A tryptophan on one strand of the target, with a glutamate and an arginine close by, is the landmark of this site. The target is a HIRAN domain-containing protein from Betaproteobacteria, possibly just one domain of it, and the binder is an antibody Fv. All structures and binding effects here are computed predictions, and none is measured.

Target sequence: MRSALSALVLAFCAAAQAQPPEASVRLLVQRSTLAGYRHAEAKAVWAHLNPGDRLELWREPDNPHDGDAVRVAWNGRKLGYVPRAENAALAWAMDRGEVLHARISRMVEHRNGRRRLEFEVTIE

Starting design: VH: DVQLQESGPGLVKPSQSLSLTCTVTGYSITSGHRWNWIRQFPGNELEWMGYISFSGSTNYNPSLKSRISITRDTSKNQFFLQLNPVTTEDTATYYCARQTSSNGPLDYWGQGTLVTVSA VL: DIKMTQSPSLMSASPGEKVTMTCSASSSIRVVYWYQQKPRSSPKPWIYLTSRLASGVPARFSGSGSGTSYSLTISSMEAEDAATYYCQQSKDDILTFGAGTKLEIK

Co-folded model of the target and the binder:
Amino acid sequence: MRSALSALVLAFCAAAQAQPPEASVRLLVQRSTLAGYRHAEAKAVWAHLNPGDRLELWREPDNPHDGDAVRVAWNGRKLGYVPRAENAALAWAMDRGEVLHARISRMVEHRNGRRRLEFEVTIE
Amino acid sequence: DVQLQESGPGLVKPSQSLSLTCTVTGYSITSGHRWNWIRQFPGNELEWMGYISFSGSTNYNPSLKSRISITRDTSKNQFFLQLNPVTTEDTATYYCARQTSSNGPLDYWGQGTLVTVSA
Amino acid sequence: DIKMTQSPSLMSASPGEKVTMTCSASSSIRVVYWYQQKPRSSPKPWIYLTSRLASGVPARFSGSGSGTSYSLTISSMEAEDAATYYCQQSKDDILTFGAGTKLEIK
């Protein structure tokens, strides 16, 4: 994860644009599968979710179970979390003030009814 | 350079509605973050009132839940506070402030506007 | 709601003195934020995530703590440090502030 952040910094500097570096330049950091999807809110909204939809990433440093927790929400509704195994570098970047964005990349419903939501994380 | 500026009436009568506007420049309120109202009472105590997030979702201080509404006009890059009804205990300096998406500090504050509630 | 209790409410220090003020939470939290406010000005972010200095804050400031007990320390008091300092927590997206510690220069 450190090498990806270093590459993003270099790419950002190479852009050399006069305007603020905002949504017009975003670099892919990782792809993840939503953890904790079985919560009632995520199940209730599944029919409204589409690939490409914007997701909200909110740092939860006060999470009692995981100090590196990063919450995933859609239109203000909590869907779940970035997986614990994959959240440390994102939490570290957010704690340094980096702004992260997310979008749904893939949605899968298995024949047994299990649902999987994949998303991509980008950095400004 | 992000700037927030409060505006609205400085005097409100008890039982009426308090309405304030926060005008944001230098950052789109739909691009990120949470957009908060905080007030400071005459004894200097600070109270968080609530926010509207970049997605339009709201969260309110439970002590104000029955009286507060936070809304926005994204075309003007403004968000609003409505508190109804008010009493003299609502006399305070009202601030708007930005809270970063990383659940970070309230990093930009307006200058504050004094609202006096009196008959 | 998590109540934040700051102590002392008022203190004085001479230039060069070490200053420590405390902030206690009514239940366990993981992080605290600190704000500095001078008269006729809005609060400024000062310390975030318990121990990280906001941009422009002098290195003589530090923050520490865990659980229910947190502190702000100035290693050597300067006249410009006279202000009111507020602690704040944000567990479960509900923000509460302490009542403040007013720090005066002797």

HC and LC mark the binder's heavy and light chains, each numbered sequentially. The tryptophan is target W58. Each trial edits the working design, the best so far, and is compared with it.

Problem: HC H33, in CDR-H1, grazes target W58 and V99, and LC I29, in CDR-L1, grazes target D62. What does HC H33L/LC I29K do?

Solution: The predicted effect is strongly negative. No reliable complex emerges, and such faint contacts do not explain why. Either residue may help shape its loop.

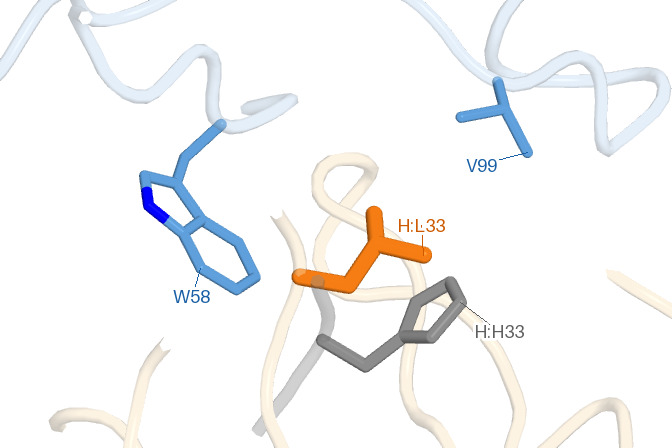
HC H33L near target W58 and V99, with the old side chain gray, the new one orange and target residues blue. In every panel, a dashed line is a polar contact in that particular model; a bond that most other predictions lack is treated as absent in the text.

Problem: HC S101, in CDR-H3, rests against target W58, while LC S90, in CDR-L3, only brushes target D62. How does HC S101M/LC S90T fare?

Solution: The predicted effect is positive, and both edits enter the working design. HC M101 keeps the W58 contact and forms a backbone-to-backbone hydrogen bond with target R59. LC T90 stays peripheral. The backbone pairing may anchor CDR-H3, though neither edit can be credited alone.

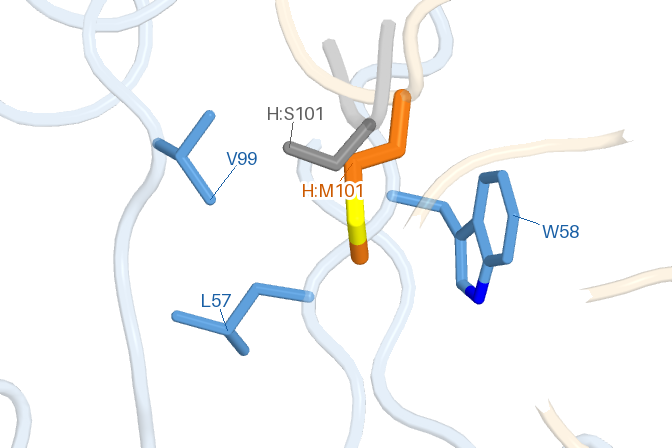
HC S101M with target L57, W58 and V99.

Problem: The backbone of HC S31 hydrogen-bonds to target R54, and HC S102 sits against target M94 and G97. What follows from HC S31V/S102Y?

Solution: A strongly negative effect is predicted, with no dependable pose. Tyrosine may be too bulky for the serine's place, but the valine could also be responsible.

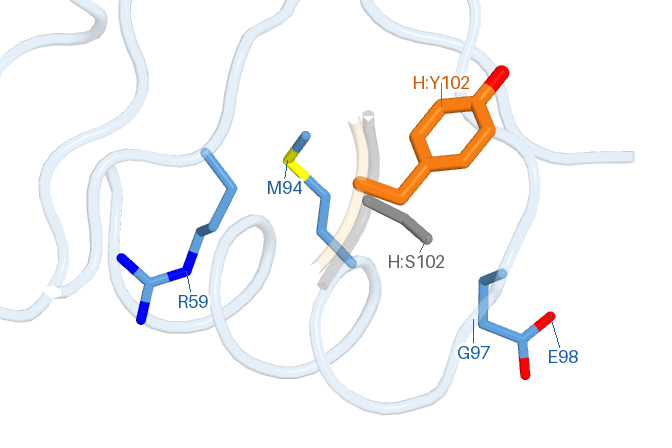
HC S102Y with target R59, M94, G97 and E98.

Problem: LC L49, in CDR-L2, lies against target P61 and D95. What happens with LC L49F?

Solution: The predicted effect is sharply negative, and the binder finds no convincing placement. Both side chains are hydrophobic, so shape is the likely issue: a rigid ring may not fit where leucine does.

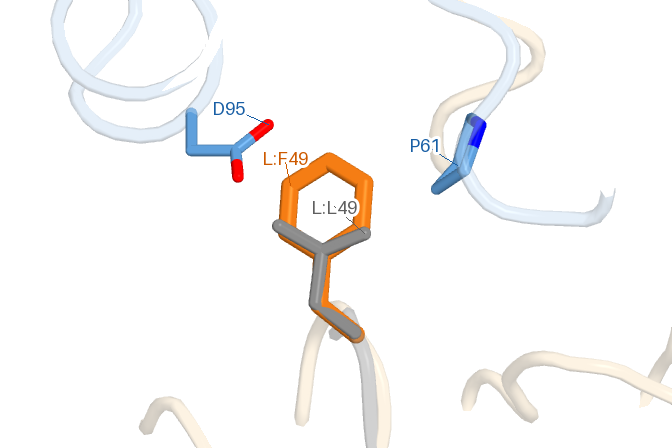
LC L49F laid onto the earlier pose, with target P61 and D95.

Problem: HC F54, in CDR-H2, covers target R54, E56 and W58, and HC S102 still meets target M94 and G97. What comes of HC F54D/S102L?

Solution: The pair has a large negative predicted effect and yields no trustworthy complex. Aspartate would trade a broad ring for a negative charge near E56, and leucine may crowd the serine's place. Their shares cannot be separated.

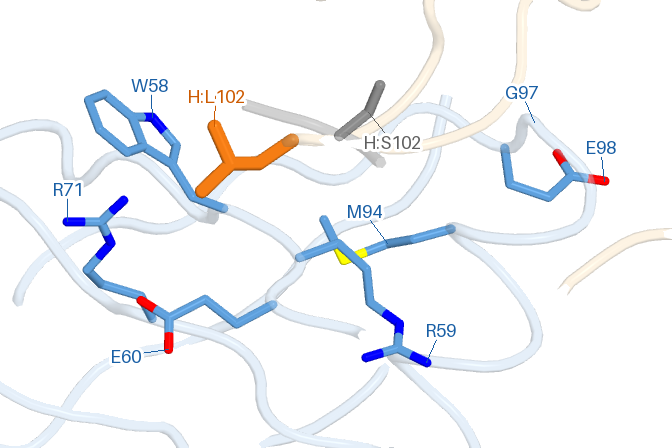
HC S102L with target R59, M94, G97 and neighbors.

Problem: HC R34, in CDR-H1, leans on target W58 and sits near the like charge of target R71. What does HC R34Y bring?

Solution: The predicted effect is heavily negative, with no reliable pose. Arginine can lay its positive charge against an aromatic ring, which may matter more than repulsion from R71.

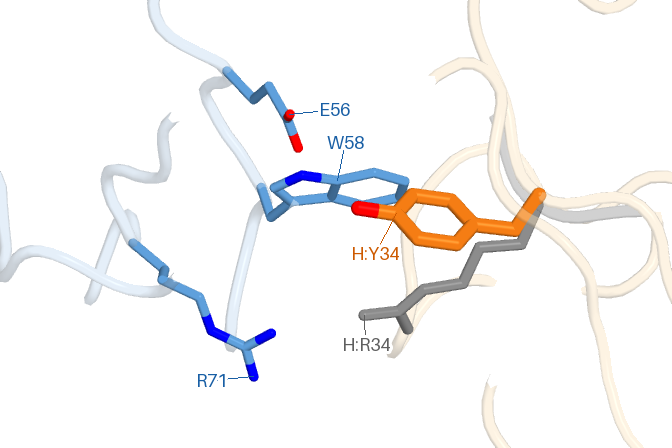
HC R34Y laid onto the earlier pose, with target E56, W58 and R71.

Problem: HC N103, in CDR-H3, touches target D95 and hydrogen-bonds to its backbone. How does HC N103G turn out?

Solution: The predicted effect is positive, and the edit is kept. The glycine just skims target R59, but LC Y48 now hydrogen-bonds to the D95 backbone and LC R52 settles against D95. Removing the side chain probably frees the loop or makes room for the light chain.

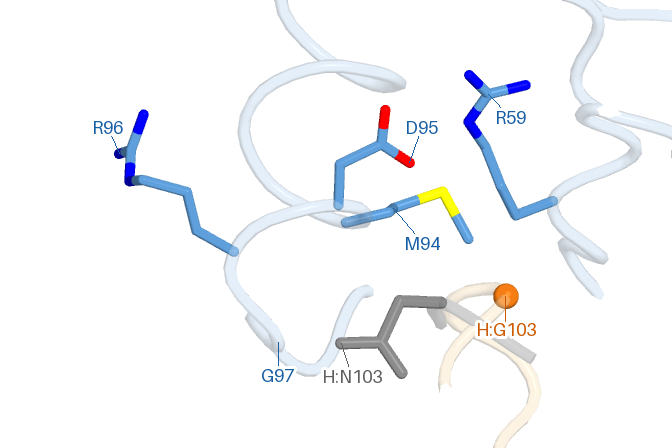
HC N103G with target R59, M94, D95, R96 and G97.

Problem: HC G32, in CDR-H1, has only a faint contact with target R54. What is the effect of HC G32N?

Solution: It is predicted to be positive, so the working design takes the edit. The asparagine nestles against target V99 and H101 and hydrogen-bonds to the backbone of target L100. Its small amide seems to fill vacant space while finding a polar partner.

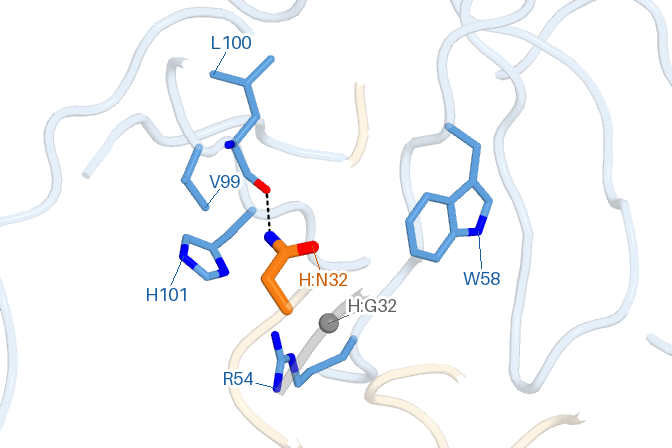
HC G32N with target V99, L100, H101 and neighbors.

Problem: HC S31 still bonds to target R54 through its backbone. What does HC S31E do?

Solution: The predicted effect is strongly negative. The glutamate keeps that bond, forms a salt bridge with target R26 and touches target H101, but it also lies near the acidic target E124. Repulsion, or the cost of burying a charge, plausibly outweighs the bridge.

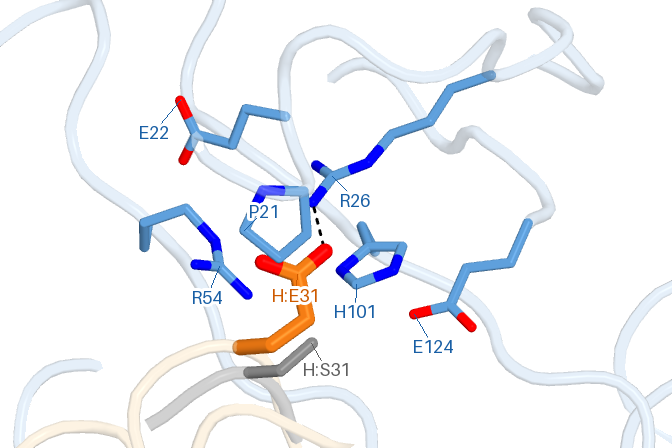
HC S31E with target R26, R54, H101 and E124.

Problem: HC S55, in CDR-H2, contacts and hydrogen-bonds to target E56. HC S102 now only brushes target R59, P61, M94 and D95. How does HC S55H/S102T fare?

Solution: Here the prediction is a large negative effect. The histidine keeps the E56 bond and reaches target N75 and the G76 backbone, while the threonine meets D95. However, HC M101 loses contact with target W58. The larger side chains may nudge the loops away from a better fit.

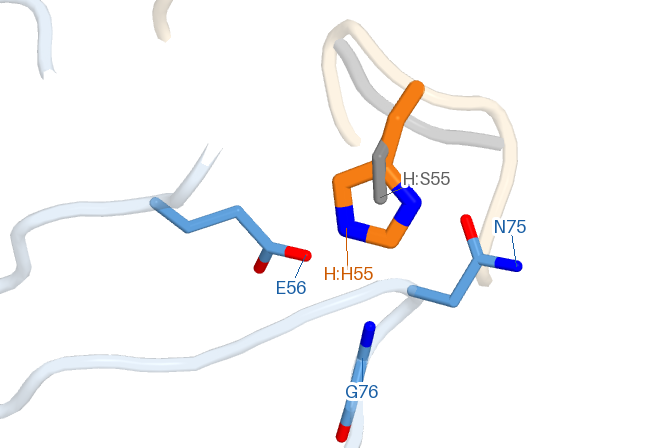
HC S55H with target E56, N75 and G76.

Problem: HC M101 spreads over target L57, W58, M94, V99 and L100 and pairs with the backbone of target R59. HC G104 has no steady contact. What results from HC M101S/G104N?

Solution: The predicted effect is positive, and both edits are carried forward. The restored serine retains the W58 contact and backbone pairing. HC N104 and Q99 now also meet W58, although HC F54 leaves it, and HC Y27 hydrogen-bonds to target E124. Methionine appears dispensable in this setting, and the gain may come from regrouping around the tryptophan.

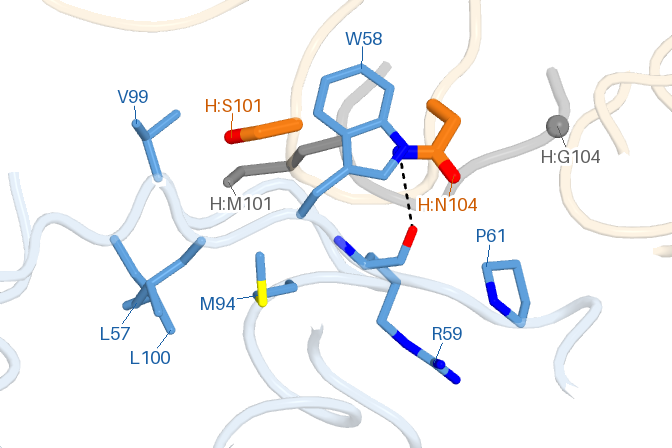
HC M101S/G104N with target W58, R59 and neighbors.

Problem: HC S28, in CDR-H1, has no lasting target contact, and LC K91, in CDR-L3, grazes target D62. What does HC S28L/LC K91N do?

Solution: The predicted effect is neutral, and the working design stands. The leucine finds no partner and the asparagine remains marginal, which suggests that both positions lie outside the core interface.

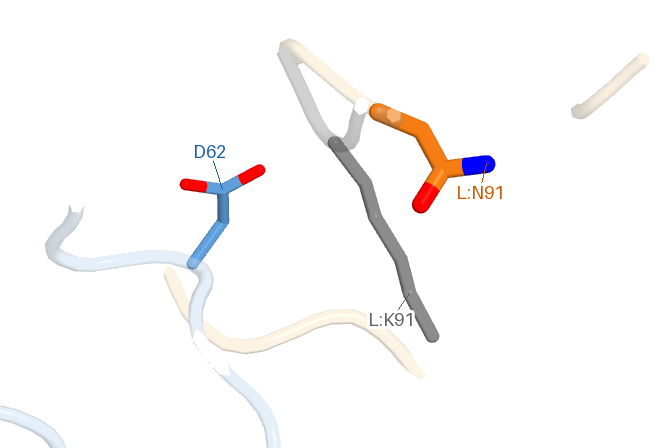
LC K91N with target D62.

Problem: HC S55 holds its hydrogen bond to target E56, while HC Y108, in CDR-H3, makes no steady contact. What follows from HC S55K/Y108D?

Solution: A strongly negative effect is predicted, and no credible pose forms. Lysine complements E56 in charge but may be too long, or losing the tyrosine may unsettle CDR-H3.

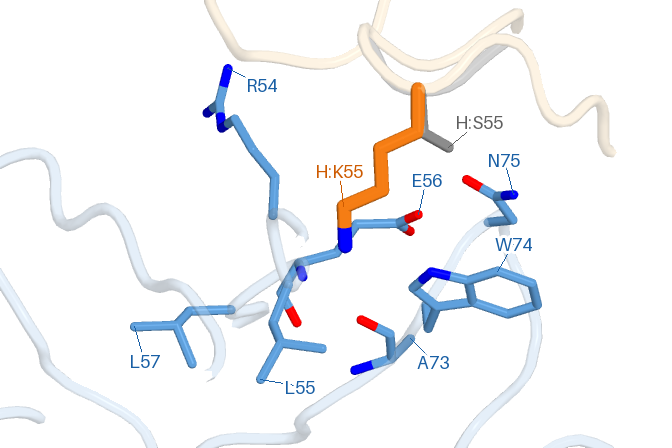
HC S55K laid onto the earlier pose, with target R54, E56, N75 and neighbors.

Problem: LC Y48, a framework residue, hydrogen-bonds to the backbone of target D95. How does LC Y48M turn out?

Solution: The predicted effect is negligible, so tyrosine stays. Methionine loses the bond and barely reaches D95. New contacts, from HC N104 to target R59 and LC R52 to target R96, may compensate.

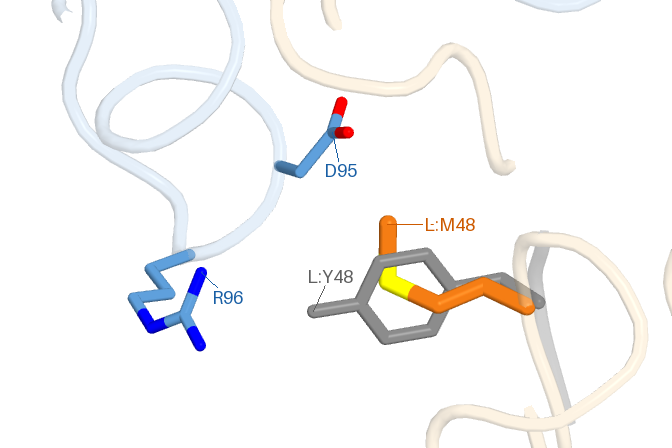
LC Y48M with target D95 and R96.

Problem: HC R34 remains against target W58 and near target R71. What happens with HC R34W?

Solution: The predicted effect is negative, and the edit is dropped. The new ring meets target E56 and W58, but HC S101 loses both its W58 contact and its backbone pairing with target R59. Together with the tyrosine trial, this suggests that an aromatic ring cannot match arginine's flexible, charged side chain here.

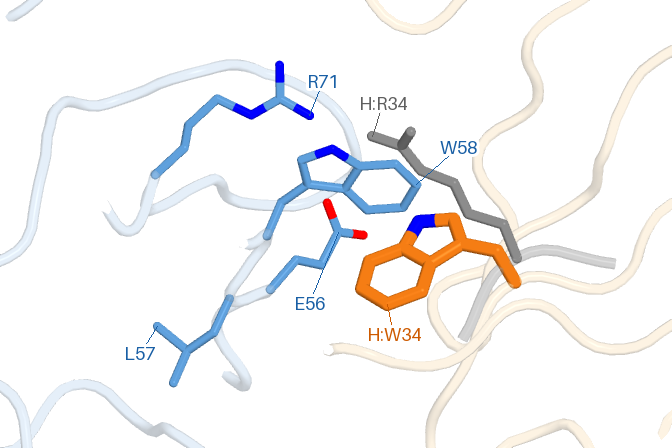
HC R34W with target E56, L57, W58 and R71.

The best design is the one produced by the HC M101S/G104N trial. It differs from the start by HC G32N/N103G/G104N and LC S90T, and is predicted to bind far better, with a confidently modelled interface.

Final design: VH: DVQLQESGPGLVKPSQSLSLTCTVTGYSITSNHRWNWIRQFPGNELEWMGYISFSGSTNYNPSLKSRISITRDTSKNQFFLQLNPVTTEDTATYYCARQTSSGNPLDYWGQGTLVTVSA VL: DIKMTQSPSLMSASPGEKVTMTCSASSSIRVVYWYQQKPRSSPKPWIYLTSRLASGVPARFSGSGSGTSYSLTISSMEAEDAATYYCQQTKDDILTFGAGTKLEIK

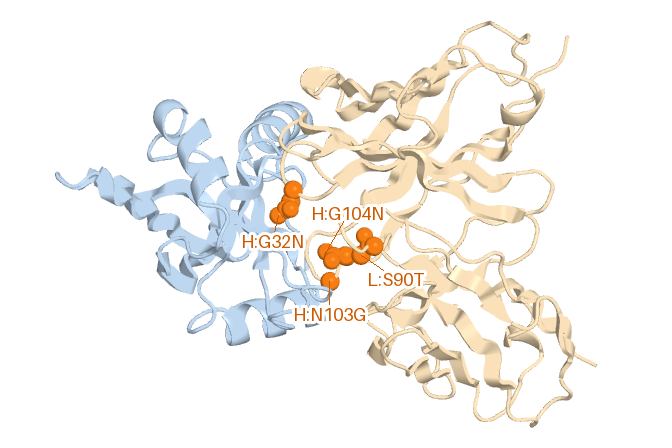
The final complex, with the target pale blue, the binder pale orange and side chains that differ from the start as orange spheres.

The predictions favor a binder that surrounds target W58 with HC R34, Q99, S101 and N104, and pairs the backbone of HC 101 with target R59. They favor asparagine at HC 32, bonding to the target L100 backbone, glycine at HC 103, and leucine at LC 49, against target P61 and D95. The best design also keeps HC F54 over target R54 and E56, and a salt bridge from LC D93 to target R71. Small serines appear to suit HC 31, 55 and 102, though the last two are changed only in paired edits.

The predictions disfavor aromatic rings at HC 34 and LC 49, and glutamate at HC 31, beside target E124. An added contact counts for little here if it comes with a poorer fit around W58 or a nearby like charge.